# Mutations in a minibinder modelled against a bacterial thioesterase-like domain

The target was a bacterial fluoroacetyl-CoA-specific thioesterase-like domain-containing protein.

Target sequence: MDGILRVKVGDKGVAQLVVGDEHLAGRFMENTVEALSTPSLINLMNVACVEAVKGGLPEGWVTVSTQVDVKHLAATPKGMTVTASATLVSVEGLRLTFQVEAYDEVEKVGEGFIVRFALDPVKFNESLKRRKPVKASVAD

Starting binder sequence: EDDDFKVIEIKVGGYIFLFVKEFGLYYVLIKDLNDPDDPDVWYIYYLDKETYDKLLDLVKSLANQ

Here is the predicted structure of the unmutated complex.
Amino acid sequence: MDGILRVKVGDKGVAQLVVGDEHLAGRFMENTVEALSTPSLINLMNVACVEAVKGGLPEGWVTVSTQVDVKHLAATPKGMTVTASATLVSVEGLRLTFQVEAYDEVEKVGEGFIVRFALDPVKFNESLKRRKPVKASVAD
Amino acid sequence: EDDDFKVIEIKVGGYIFLFVKEFGLYYVLIKDLNDPDDPDVWYIYYLDKETYDKLLDLVKSLANQ
Repeated sequence: MDGILRVKVGDKGVAQLVVGDEHLAGRFMENTVEALSTPSLINLMNVACVEAVKGGLPEGWVTVSTQVDVKHLAATPKGMTVTASATLVSVEGLRLTFQVEAYDEVEKVGEGFIVRFALDPVKFNESLKRRKPVKASVAD
Repeated sequence: EDDDFKVIEIKVGGYIFLFVKEFGLYYVLIKDLNDPDDPDVWYIYYLDKETYDKLLDLVKSLANQ
């Protein structure tokens, strides 16, 4: 036996950030607005997903995101707190689907769904080594 | 890679078997429906592809009788 999965529909997780310079759109794009970037919002939502199932995974196991379907609904300025929550809504073996939401101190700023897959990172990284580019030996 | 993710559920006796593959990894998850301790528990077994295919065929055969 390689582990025990103990997750259930309804499991919830929460994560927060205070918007700092590292979270602003200008960290990722030039000539843009001074508000929470969409990548930072998605990352916070992913952290909430991890928190929702952390205690239900085998020791040393992780989840990796395989699909992100998120709307970024409002802009949040630097200094404001953003809270993301994730609820596990579907379990298909090791594939976990989360409903996610986020609020700043004023209103809802994001919502959607994230799919994550539970796996042993040691075995995953070993399997990843088998990925080889095929074009190295191709001649005209 | 859509072909990499697959879940096959098979019920045999008081057990549910989930045969799962993705990212080149093969698993069987087993739930004992008669275990009173925790109804939300799955026992995970990591398999190579050959064992996965053989076990899947065996469990399908047992379920069909």

All structures and binding outcomes described here were predicted by computation, and none was measured.

## The surface around target Phe117 and Gly93

Trial 1 combined Glu22Ile and Tyr45Phe and scored far below the starting design, which remained the reference (the best design so far). Binder Glu22, on strand 2, had formed a salt bridge with target Arg95 and rested against target Phe117, while binder Tyr45, on strand 4, had contacted target Met1. The variant could not be placed reliably. Isoleucine cannot form that salt bridge, but the effects of the two mutations were not separated.

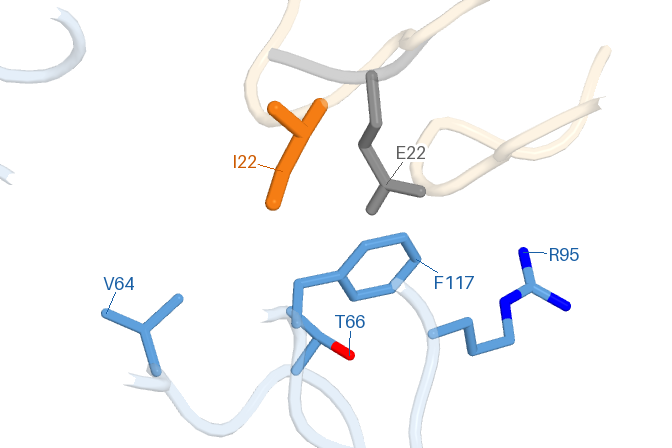
Glu22Ile near target Val64, Thr66, Arg95 and Phe117, with the old side chain gray, the new one orange and target residues blue. Here and below, any dashes link polar atoms that lie close in one sampled model; the discussion ignores those that don't recur across predictions.

Trial 2 introduced Leu18Gln, which gave a predicted gain and became the reference. At this strand 2 position, leucine and glutamine alike only grazed target Gly93. Elsewhere, binder Val7 gained a contact with target Glu92. A polar side chain may suit a partly exposed position, although the local contacts did not explain the gain.

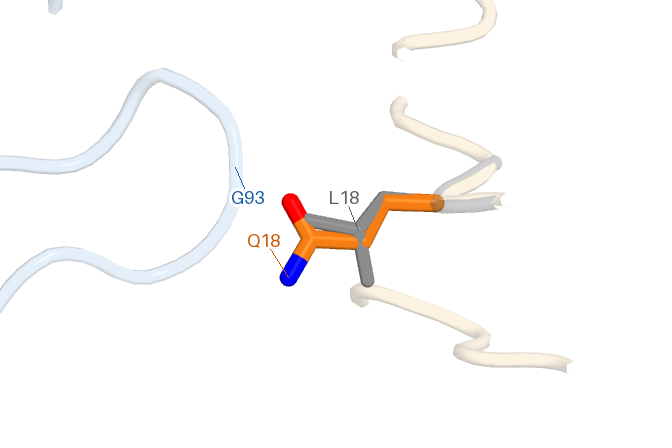
Leu18Gln beside target Gly93.

In trial 3, Phe23Leu with Ile44Val came out behind in the prediction. Binder Phe23, in a loop, had lain against target Thr66, Phe117, Leu119 and Phe124, with its backbone hydrogen-bonded to target Ser127. Leucine lost Leu119 and that bond. On binder strand 4, Val44 kept the backbone pairing with target Asp2 and Gly3 but no longer reached target Leu5 or Pro58. Both smaller side chains covered less of the target, so either could have contributed.

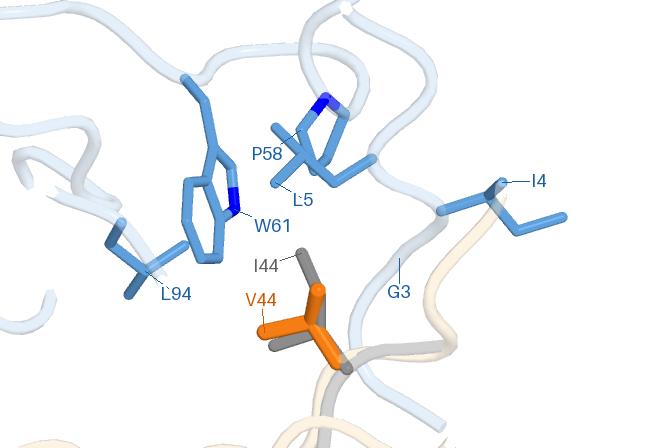
Ile44Val among target Gly3, Ile4, Leu5, Pro58, Trp61 and Leu94.

Trial 4 paired Phe5Tyr with Asp40Gly, and the calculation strongly disfavored it. Binder Phe5, on strand 1, had sat against target Arg95 and Phe117, whereas the binder's loop residue Asp40 had only skimmed target Leu5 through Lys8. No dependable complex emerged. The added hydroxyl might have fitted poorly, or glycine might have loosened the loop leading into strand 4.

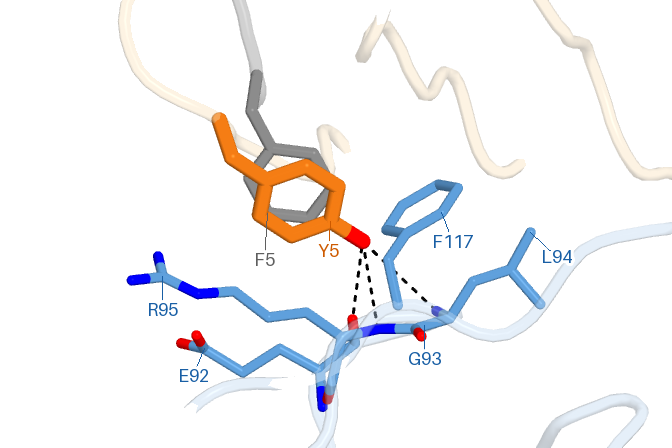
Phe5Tyr near target Glu92, Gly93, Leu94, Arg95 and Phe117.

Phe23Gln, alone in trial 5, underperformed the reference in silico. Glutamine kept no stable contact with the target patch formed by Thr66, Phe117, Leu119 and Phe124. Binder Val20, Leu25 and Tyr27 also lost their respective contacts with target Phe117, Lys123 and Trp61. This suggested that the aromatic ring both covered a largely nonpolar surface and helped seat the neighboring strands.

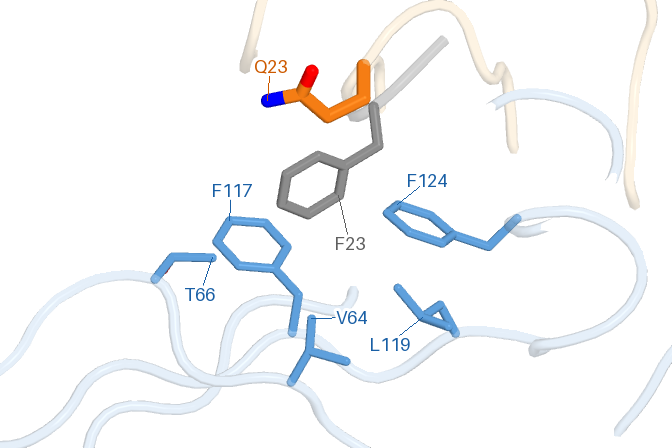
Phe23Gln facing target Val64, Thr66, Phe117, Leu119 and Phe124.

## The target's N-terminal strand and the adjoining face

Trial 6 tested Glu22Leu with Ile44Leu and produced a large predicted loss. In the reference, binder Glu22 contacted target Phe117. Binder Ile44 paired with the backbone of target Asp2 and Gly3 and lay against target Gly3, Leu5, Pro58 and Trp61. The variant's position on the target was uncertain. Leucine lacks the β-branching that suits isoleucine to a strand and may have weakened the pairing, though a nonpolar residue at position 22 could also have been responsible.

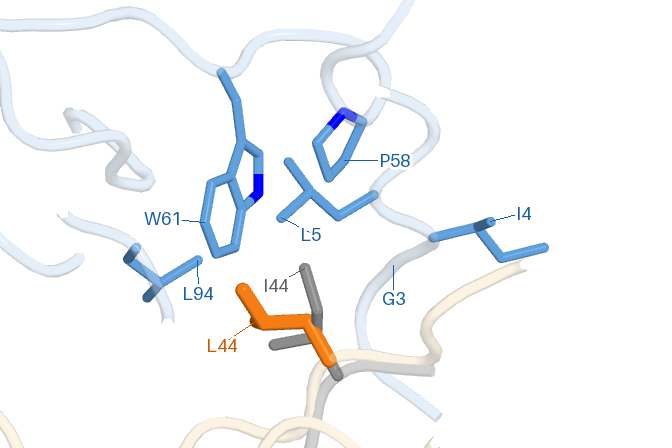
Ile44Leu, laid onto the earlier design's pose, near target Gly3, Leu5, Pro58 and Trp61.

Phe5Ala and Tyr43Gln, combined in trial 7, scored far below the reference. Binder Phe5 had covered target Arg95 and Phe117, and binder Tyr43, on strand 4, had leaned on target Met1 and Ile4. The prediction no longer settled on a binding arrangement. Each mutation removed an aromatic ring from a different part of the interface, leaving the cause unresolved.

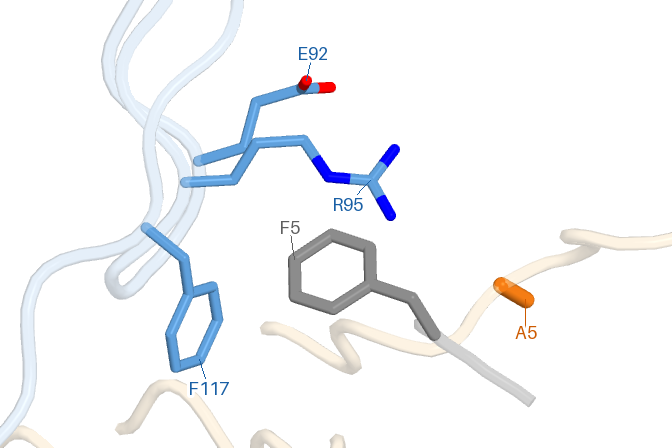
Phe5Ala, superimposed on the earlier design's pose, near target Glu92, Arg95 and Phe117.

In trial 8, Glu22Leu with Leu25Arg fell far behind in the prediction. Binder Glu22 had touched target Phe117, and binder Leu25, on strand 3, had nestled against Lys123, Phe124 and Ser127 of a target helix. No trustworthy placement was found. Arginine would bring positive charge close to Lys123, a plausible liability, but Glu22Leu had also been present in the loss in trial 6.

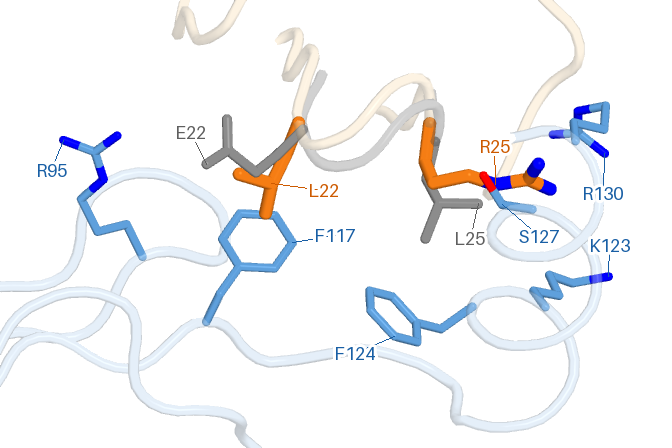
Leu25Arg and Glu22Leu, laid onto the earlier design's pose, near target Arg95, Phe117, Lys123, Phe124, Ser127 and Arg130.

Trial 9 made Tyr43Gln by itself, and the predicted loss was large. Without the binder tyrosine that had met target Met1 and Ile4, the complex could not be modelled with confidence. A flexible amide was probably a poor substitute for a broad ring against these hydrophobic side chains. This mutation was enough to account for trial 7, which therefore said little about Phe5Ala.

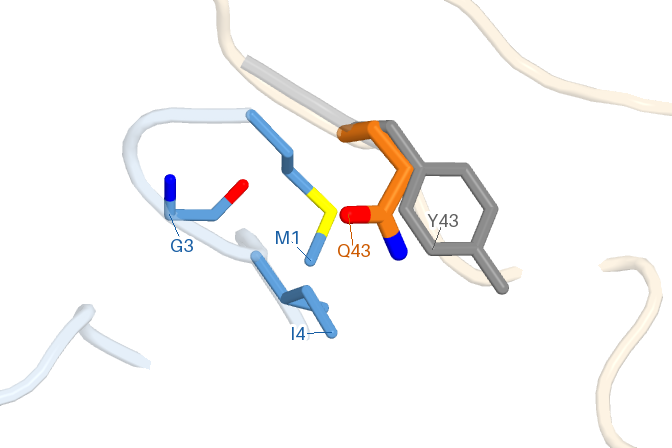
Tyr43Gln, superimposed on the earlier design's pose, beside target Met1, Gly3 and Ile4.

Trial 10 combined Leu25Val and Leu29Ile, both on strand 3, and heavily underperformed in silico. Binder Leu25 had contacted target Lys123, Phe124 and Ser127, and binder Leu29 had rested on the target loop at Gly93 and Leu94. The variant had no well-defined binding mode. Both replacements were hydrophobic but branched closer to the backbone, suggesting that shape or reach mattered at one or both sites.

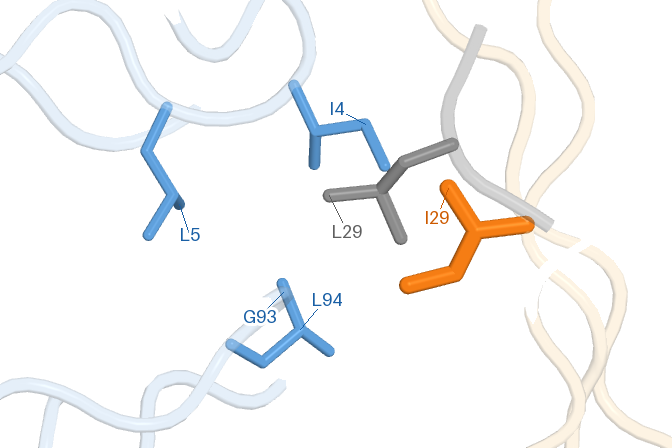
Leu29Ile near target Ile4, Leu5, Gly93 and Leu94.

Val7Thr with Tyr46Asn, in trial 11, scored about level with the reference and was not retained. On binder strand 1, Thr7 kept the contact with target Glu92 and hydrogen-bonded to its backbone, but lost target Gly93. On binder strand 4, Asn46 preserved the backbone hydrogen bond to target Asp2 and the contact with target Lys123, while giving up side-chain packing against Asp2. Both positions appeared to tolerate polar residues, although opposing effects could have cancelled.

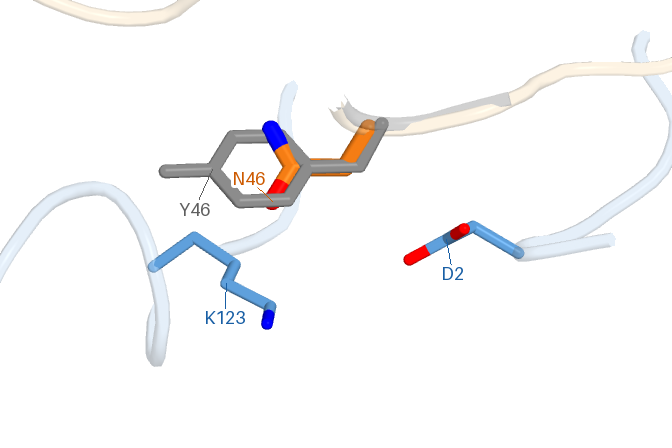
Tyr46Asn beside target Asp2 and Lys123.

In trial 12, Glu22Gln with Ile44Val was favored by the calculation and became the reference. Binder Gln22 stayed against target Phe117, reached target Leu94 and hydrogen-bonded to the backbone of target Ala118. Binder Val44 kept the strand pairing and its contacts with target Gly3 and Trp61, but again lost Leu5 and Pro58. The contact between binder Val7 and target Glu92 also disappeared, as did the bond from binder Phe23 to target Ser127. Glutamine's amide can donate a hydrogen bond to a backbone carbonyl, which glutamate normally cannot. That offered a plausible explanation, though neither mutation was tested alone.

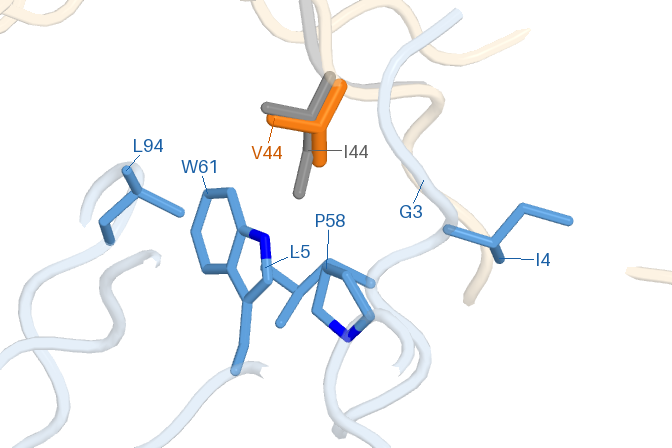
Ile44Val with target Gly3, Ile4, Leu5, Pro58, Trp61 and Leu94.

## The target's Glu92–Leu94 loop and Lys123 helix

Trial 13 introduced Leu29Glu and Thr51Ser and scored far below the reference. Binder Leu29 had covered target Gly93 and Leu94, while Thr51, in the binder's helix, had made no persistent target contact. The variant could not be positioned reliably. A carboxylate against that nonpolar surface was the likelier cause, but an effect of serine on the binder's fold was not excluded.

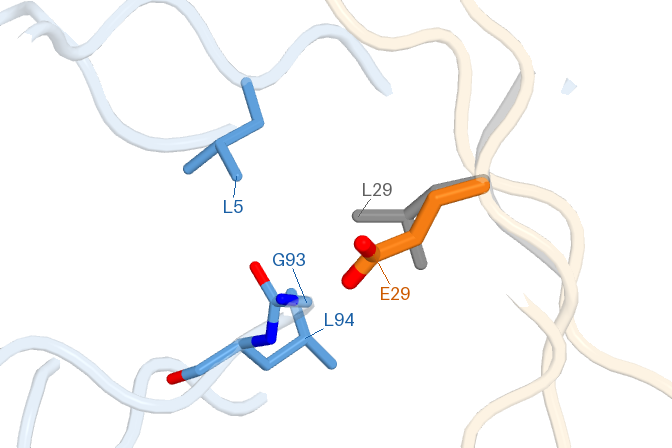
Leu29Glu, laid onto the earlier design's pose, near target Leu5, Gly93 and Leu94.

Trial 14, Val7Met with Tyr46Glu, came out ahead in the prediction, and both mutations were carried forward. The longer binder Met7 settled against target Glu92, which valine had only brushed. Binder Glu46 retained the backbone hydrogen bond to target Asp2 and the contact with target Lys123, and binder Tyr27 gained a contact with target Phe117. Glutamate could complement the lysine's positive charge, although it also approached the like-charged target Asp120. The gain belonged to the pair.

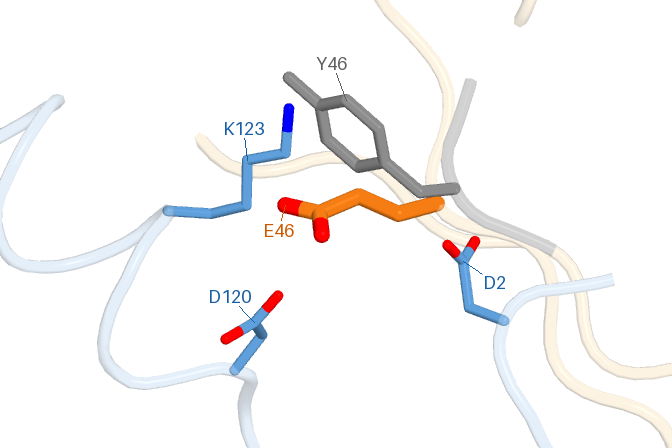
Tyr46Glu among target Asp2, Asp120 and Lys123.

Phe23Leu, alone in trial 15, gave a predicted loss. Binder Phe23 had spanned target Val64, Thr66, Phe117, Leu119 and Phe124, whereas leucine reached only Phe124. A new contact between binder Asp38 and target Arg6 did not make up the difference. Together with the glutamine variant, this suggested that the site needed a broad ring as well as hydrophobicity. It also pointed to Phe23Leu as the likelier liability in trial 3.

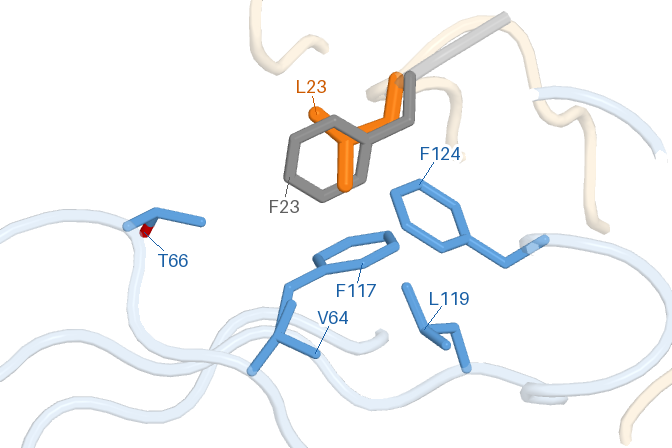
Phe23Leu facing target Val64, Thr66, Phe117, Leu119 and Phe124.

In trial 16, Phe5Tyr with Leu25Tyr outperformed the reference in silico and replaced it. Binder Tyr5 kept the ring's contacts with target Arg95 and Phe117, added target Leu94, and hydrogen-bonded to the backbones of target Glu92 and Leu94. Binder Tyr25 shifted from target Phe124 to Lys123, lying against the lysine and hydrogen-bonding to its backbone. Binder Gln22 regained its bond to target Ala118, and the backbone of binder Phe23 bonded to target Arg130. Binder Val20 and Gln22 lost target Phe117, and binder Phe23 lost target Val64.

Each tyrosine combined packing with a hydroxyl able to bond to the target's main chain, which may explain their joint gain. The loss in trial 4 thus probably reflected Asp40Gly or the different sequence background.

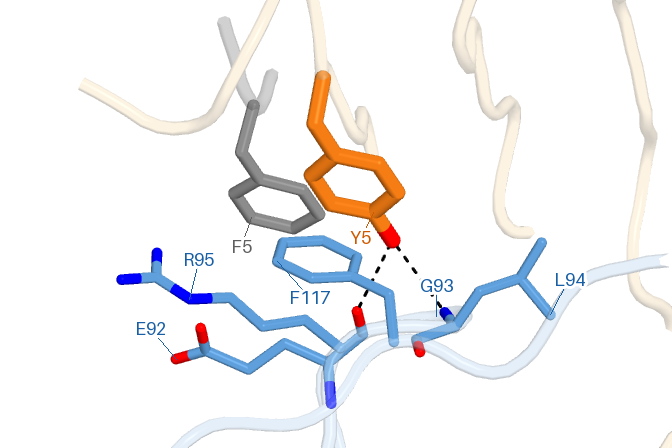
Phe5Tyr with target Glu92, Gly93, Leu94, Arg95 and Phe117.

Trial 17 made Asp4Glu, which left the prediction essentially unchanged and was not kept. Neither side chain at this binder loop position engaged the target consistently. Lengthening an acidic residue there presumably had little to affect.

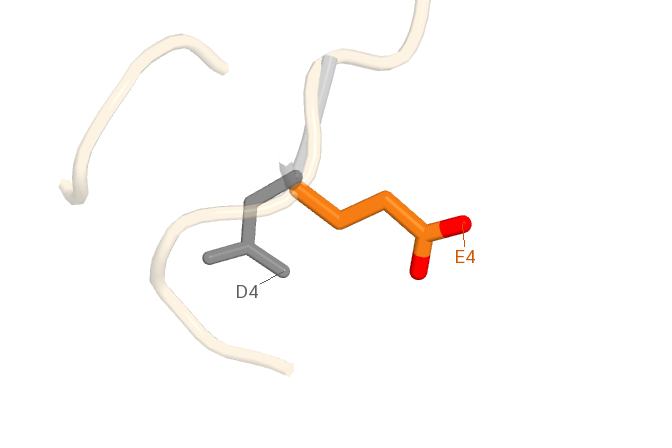
Asp4Glu, with no target residue close enough to be drawn.

Trial 18 combined Tyr5Val and Glu46Trp and was strongly disfavored by the calculation. Binder Val5 reached only target Phe117, losing the contacts with target Leu94 and Arg95 and the hydrogen bonds to the target loop. Binder Trp46 kept the backbone bond to target Asp2 and still touched target Lys123, but lacked the salt bridge that Glu46 made with it in the reference. Binder Phe23 also lost its bond to target Arg130, and binder Trp42 its packing against target Leu5. Both mutations removed polar interactions, so either could have contributed.

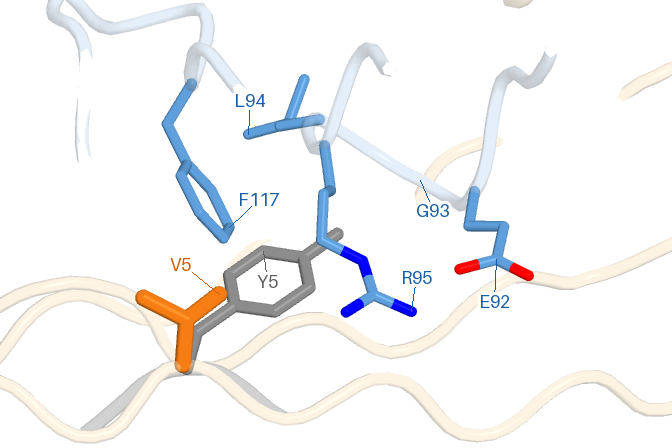
Tyr5Val near target Glu92, Gly93, Leu94, Arg95 and Phe117.

## The interface as a whole

The best design overall came from trial 16 and carried Phe5Tyr, Val7Met, Leu18Gln, Glu22Gln, Leu25Tyr, Ile44Val and Tyr46Glu. It scored far above the starting design, with a confidently predicted interface.

Final binder sequence: EDDDYKMIEIKVGGYIFQFVKQFGYYYVLIKDLNDPDDPDVWYVYELDKETYDKLLDLVKSLANQ

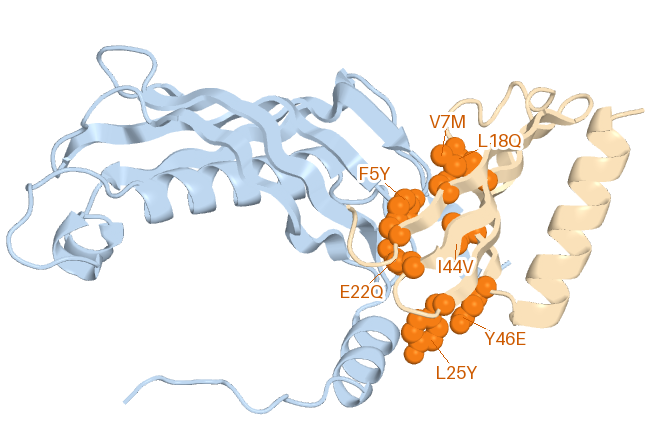
The final complex, with the target pale blue, the binder pale orange and side chains that differ from the start as orange spheres.

The predictions favored a binder whose strand 4 paired with the target's N-terminal strand through the backbones of Trp42 and Val44. Along that strand, they supported an aromatic Tyr43 against target Met1 and Ile4, a β-branched residue at position 44 against target Trp61, and Glu46 beside target Lys123. Elsewhere, they favored binder Phe23 at the nonpolar patch around target Phe124 and retained binder Leu29 over target Gly93 and Leu94.

The calculations also favored binder side chains that reached the target's backbone: Tyr5 at Glu92 and Leu94, Gln22 at Ala118, Tyr25 at Lys123, and Gln18, which bonded to Gly93 in the final model. Binder Met7 added packing against target Glu92. Of these gains, only Leu18Gln was isolated.

The clearest changes to avoid, according to the predictions, were leucine or glutamine at binder position 23 and glutamine at position 43. Paired mutations gave more tentative warnings against small residues at 5, aliphatic residues at 22, arginine or valine at 25, glutamate or isoleucine at 29, glycine at 40, leucine at 44 and tryptophan at 46.